# Mutating a minibinder against a Knr4/Smi1-like protein

The target is a Knr4/Smi1-like domain-containing protein from Variovorax.

Target sequence, possibly one domain of the protein: MDFSDLSRRTGIDIPPLLAHLLAAGQPELASFSDFEWIDTAEAASTLDEWLDAKWQDGRRFLPFAQSGAGDAYCLAPLEDGSVGVALVWHDADESRIDHASFSDFVCAKLLQTFADLSWLEEADLAEEEMAERVVADVAAVTAFMDAETAAWLQALSRLPIEQRPYRTGPRARPEPVLSLIPQDRMEEELQRFERQHAEPFPVKARWDIGE

Starting minibinder: MEKKRKLKPYPGVEVSEEQAEENMKLIKKLVKEFGIEVEGEGDIEDADPNTPLTLTPEDKQDLKYAYAKHAKKHGLPSNPKTFSQFLGRNVYLK

All structures and binding effects here were computed rather than measured, so they may be mistaken.

## Step 1: Y65→N

The binder's Y65, in helix 2, rested against the target's W119. With asparagine there, predicted binding was greatly reduced. The binder could no longer be placed on the target with confidence. A small polar amide probably could not replace the broad surface that tyrosine offered the tryptophan.

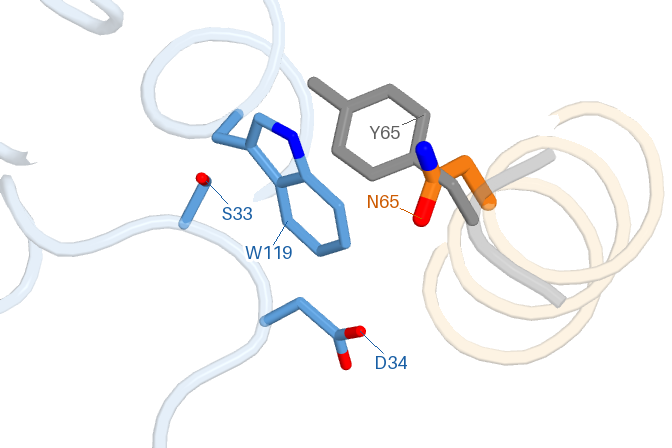
Y65→N near target S33, D34 and W119, with the old side chain in gray, the new one in orange and target residues in blue. Throughout, dashed lines are the polar contacts of just the one model drawn; the discussion ignores those that don't recur across predictions.

## Step 2: Y10→Q

From a binder loop, Y10 hydrogen-bonded to target H90 and D91 and leaned on D91. The glutamine version was expected to be a weaker binder. Q10 found no lasting contact, and a new salt bridge from binder R5 to target D93 apparently did not compensate.

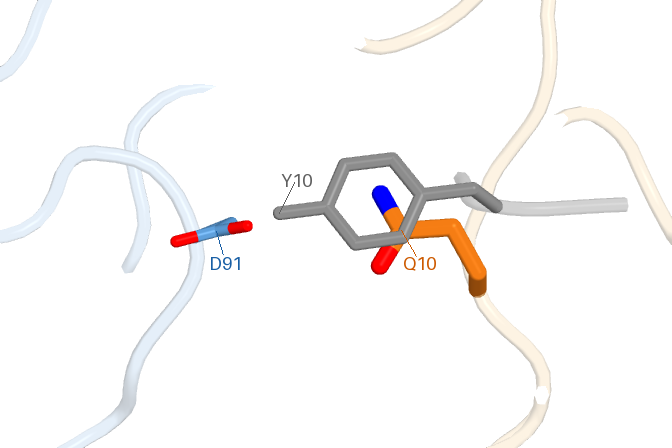
Y10→Q near target D91, with the old binder overlaid on the new pose.

## Step 3: S16→T

S16 sat in a binder loop without consistent contact with the target. Threonine improved predicted binding, and this design replaced the start as the reference. T16 did not engage the target either, while binder Y10 lost its hydrogen bond to target H90. The contacts do not explain the gain.

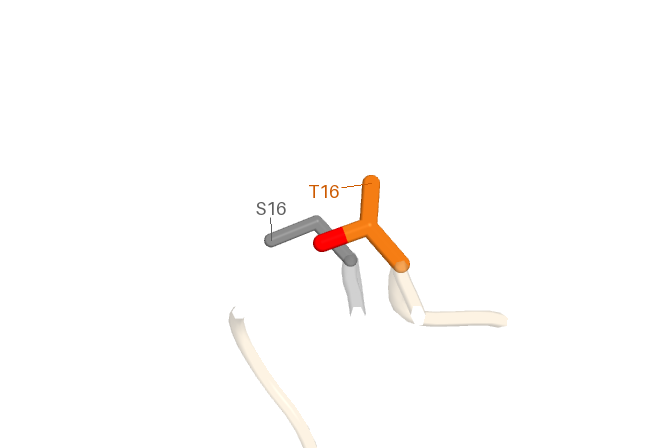
S16→T, with no target residue near enough to show.

## Step 4: K69→W

In helix 2, binder K69 hydrogen-bonded to target S118 and lay against S118 and W119. Predicted binding fell sharply with tryptophan. The ring still met W119 but lost S118, and binder Q61 lost its hydrogen bond to target D71. Lysine probably suited this spot by combining a slender hydrocarbon stem with a polar tip.

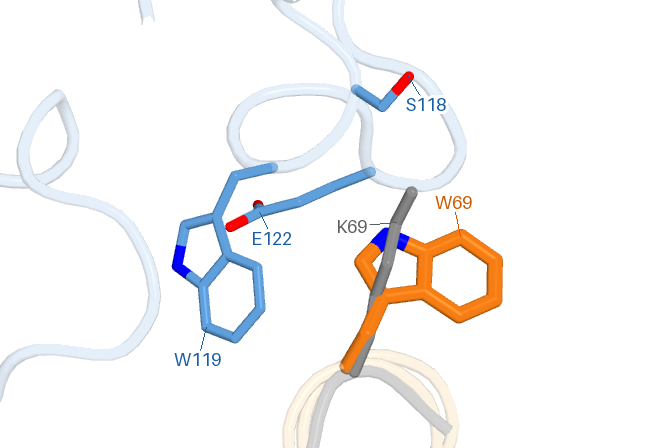
K69→W beside target S118, W119 and E122.

## Step 5: Q61→E

Binder Q61, also in helix 2, hydrogen-bonded to target D71 and touched W89. Glutamate was expected to make a much weaker binder. E61 stayed against W89 and even hydrogen-bonded to it, but brought a negative charge close to target D71 and D91. Since glutamate and glutamine have nearly the same shape, repulsion was the likely cause.

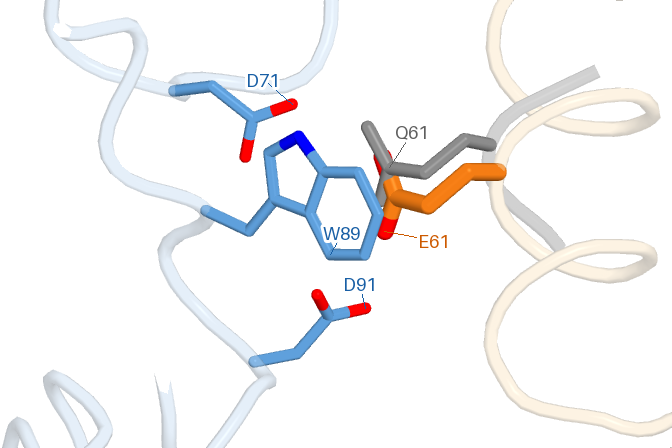
Q61→E among target D71, W89 and D91.

## Step 6: Y10→L

In the reference, the binder's loop residue Y10 now lay against target W207. Leucine reduced predicted binding by a wide margin. L10 still touched W207, though the hydrogen bond from binder Q61 to target D71 disappeared. Leucine's branched shape may have fitted poorly, but the contacts leave the size of the drop unexplained.

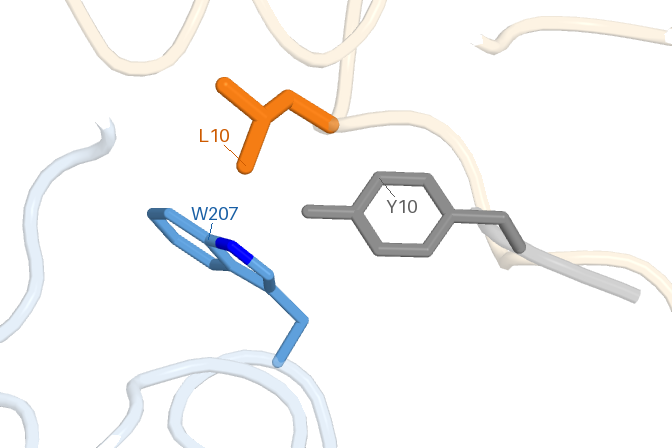
Y10→L beside target W207, with the old binder overlaid on the new pose.

## Step 7: Q61→W

This mutation returned to binder Q61, the helix 2 partner of target D71 and W89. With tryptophan, predicted binding was greatly reduced. W61 pressed against target L87 and W89, the hydrogen bond to D71 was gone, and the binder shifted. The ring was probably too bulky for the original arrangement.

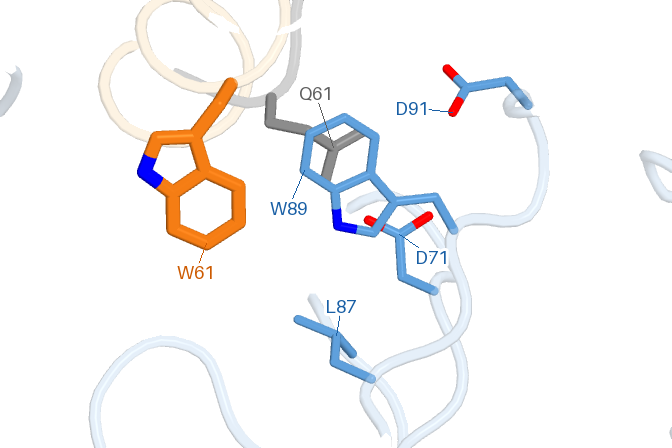
Q61→W among target D71, L87, W89 and D91.

## Step 8: N79→D

The backbone of binder loop residue N79 hydrogen-bonded to the backbone of target G68. Aspartate left predicted binding essentially unchanged, and the reference kept N79. D79 only grazed G68, suggesting that neither this bond nor the amide side chain was essential.

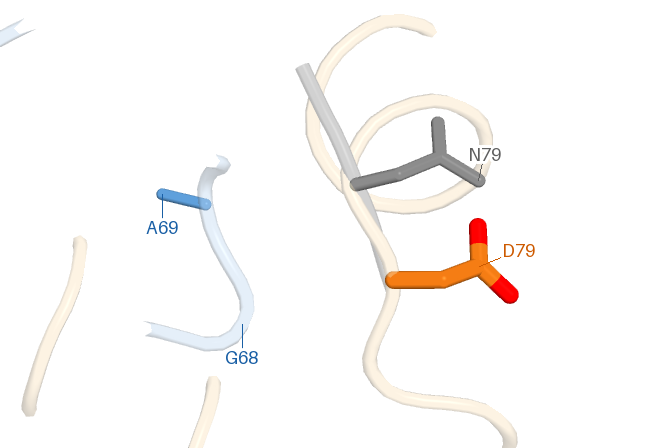
N79→D next to target G68 and A69.

## Step 9: K60→L

Binder K60, in helix 2, lay against target D91 and formed a salt bridge with it. The leucine design was expected to be a stronger binder and became the reference, carrying T16 with it. L60 hardly reached D91, and binder Q61 lost its hydrogen bond to target D71, so both polar links appeared dispensable. Leucine's preference for helices may have helped, though no new contact accounts for the gain.

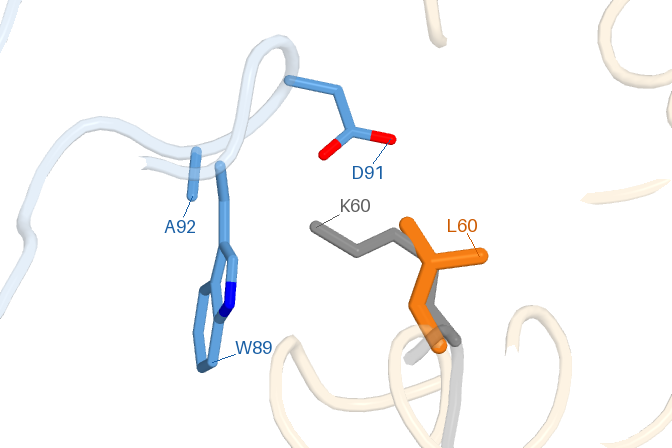
K60→L near target W89, D91 and A92.

## Step 10: K64→R

One helical turn along, binder K64 nestled against target A69 and D71 and formed salt bridges with D71 and D91. Arginine cut predicted binding steeply, leaving no reliable placement of the binder. The charge was the same, so the site probably could not accommodate arginine's broader, flat tip.

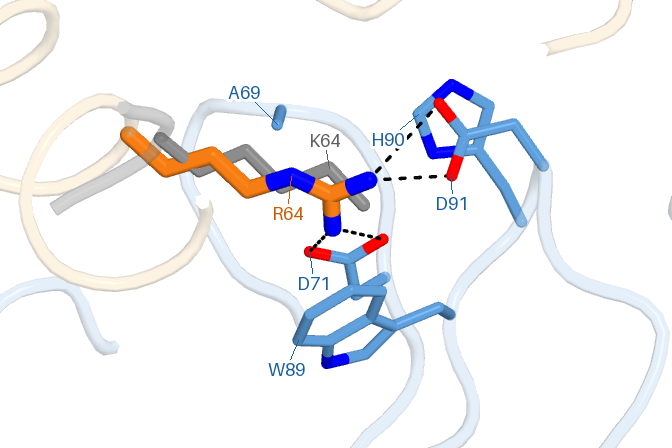
K64→R among target A69, D71, W89, H90 and D91.

## Step 11: G40→V

G40, in a binder loop, had no regular partner on the target. Predicted binding improved with valine, which joined T16 and L60 in the reference. V40 made no lasting target contact either. Valine allows fewer backbone shapes than glycine, so it may have steadied the loop.

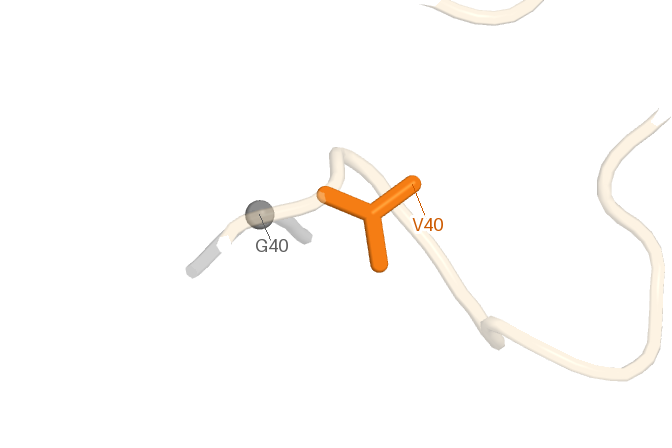
G40→V, with no target residue close enough to appear.

## Step 12: L60→I

The binder's L60, in helix 2, only brushed target D91. Its isomer isoleucine was expected to give a far weaker binder. I60 brushed D91 too, so the contacts offer no explanation. Isoleucine branches closer to the backbone than leucine or lysine does, which may have disturbed the helix.

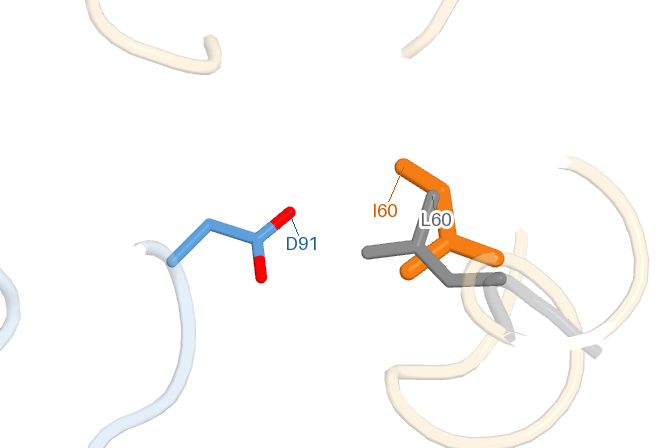
L60→I beside target D91.

## Step 13: F83→L

In helix 3, binder F83 sat against target A69 and H90. Predicted binding was reduced with leucine. L83 kept A69 but lost H90, suggesting that the larger ring was needed to span them. Elsewhere, binder K64 moved its packing from target A69 and D71 to D91. Binder E58 gained a salt bridge to target R96, while binder K8 lost its bridge to target D208.

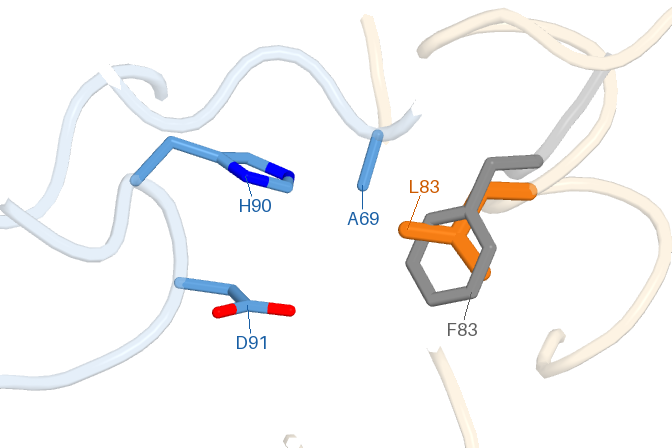
F83→L near target A69, H90 and D91.

## Step 14: P80→Y

Binder P80, also in helix 3, fitted against target A69 and G70. Tyrosine lowered predicted binding. Y80 reached target H90 and R206 instead. Binder A68 left target W119 for target G68, and binder S78 gained contact with G68, hydrogen-bonding to its backbone. Compact proline probably matched the small target residues better than the bulky ring did.

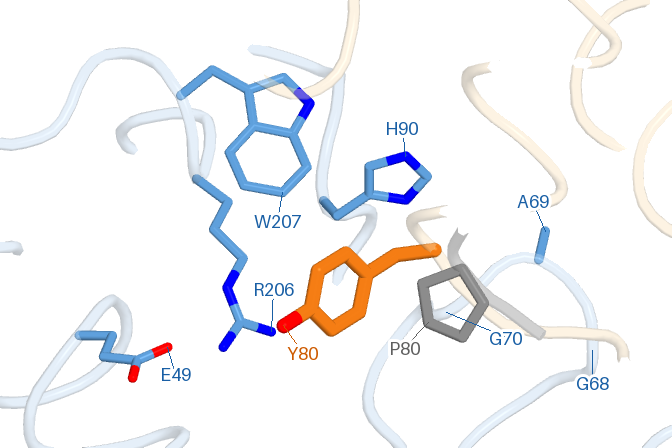
P80→Y with target E49, G68, A69, G70, H90, R206 and W207.

## Step 15: E37→D

The binder's loop residue E37 lay along target R171 in a salt bridge. Shortening it to aspartate made little difference to predicted binding, and E37 stayed. D37 scarcely reached R171, so this pairing probably contributed little, as is common for exposed salt bridges.

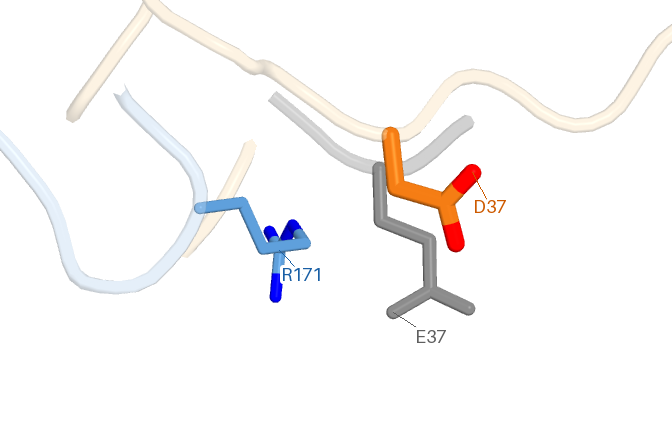
E37→D beside target R171.

## Step 16: Y10→M

Binder Y10 still rested on target W207 from its loop. With methionine, predicted binding was about the same, and the reference was retained. M10 kept the W207 contact, while binder L7 newly touched target D91 and binder A68 touched target D34. Long, flexible and nonpolar, methionine may have stood in for the ring in a way that polar glutamine and branched leucine could not.

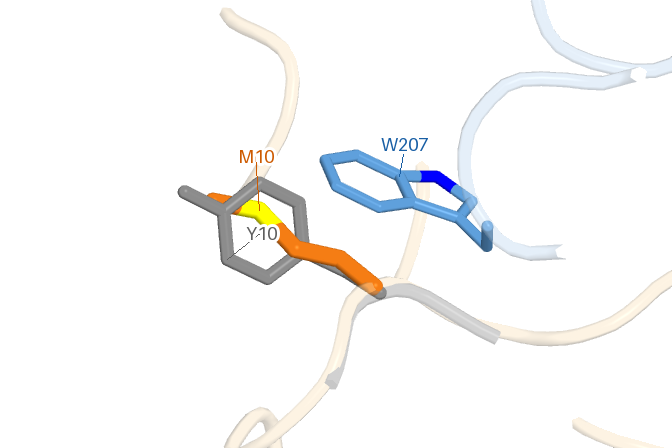
Y10→M beside target W207.

## The final design

The best design carried S16→T, K60→L and G40→V. It was expected to be a much stronger binder than the start, and its interface was modelled with confidence.

Final sequence: MEKKRKLKPYPGVEVTEEQAEENMKLIKKLVKEFGIEVEVEGDIEDADPNTPLTLTPEDLQDLKYAYAKHAKKHGLPSNPKTFSQFLGRNVYLK

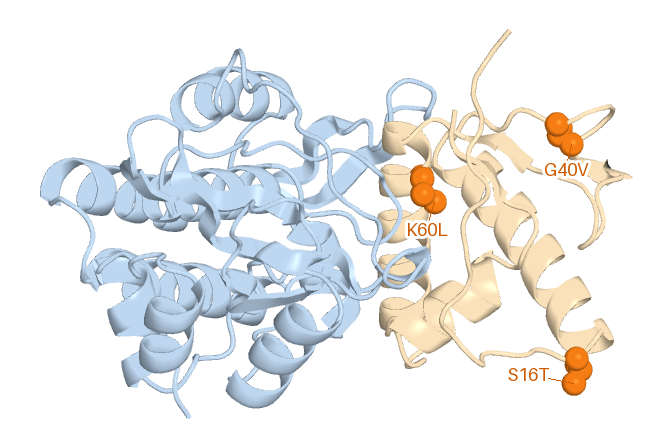
The final complex, with the target in pale blue, the binder in pale orange and side chains changed from the start as orange spheres.

## What this target wants

The predictions favored an interface built around binder helix 2. Facing the target's acidic D71 and D91, they preferred lysine over arginine at binder position 64, and neutral glutamine over an acid or a bulky ring at 61. Around target S118 and W119, they favored the binder's aromatic Y65 and slender K69 over asparagine and tryptophan, respectively.

In binder helix 3, compact P80 suited target A69 and G70, while aromatic F83 spanned target A69 and H90. Enlarging the first or shrinking the second reduced predicted binding. Near target W207, binder position 10 accepted tyrosine or methionine, but glutamine and leucine were disfavored. Binder positions 37 and 79 tolerated aspartate.

The predicted gains came from binder side chains that made little or no target contact: T16, V40 and L60, where isoleucine was a poor substitute. Overall, the predictions favored tuning such supporting positions while keeping the central side chains and avoiding extra bulk or negative charge near target D71 and D91.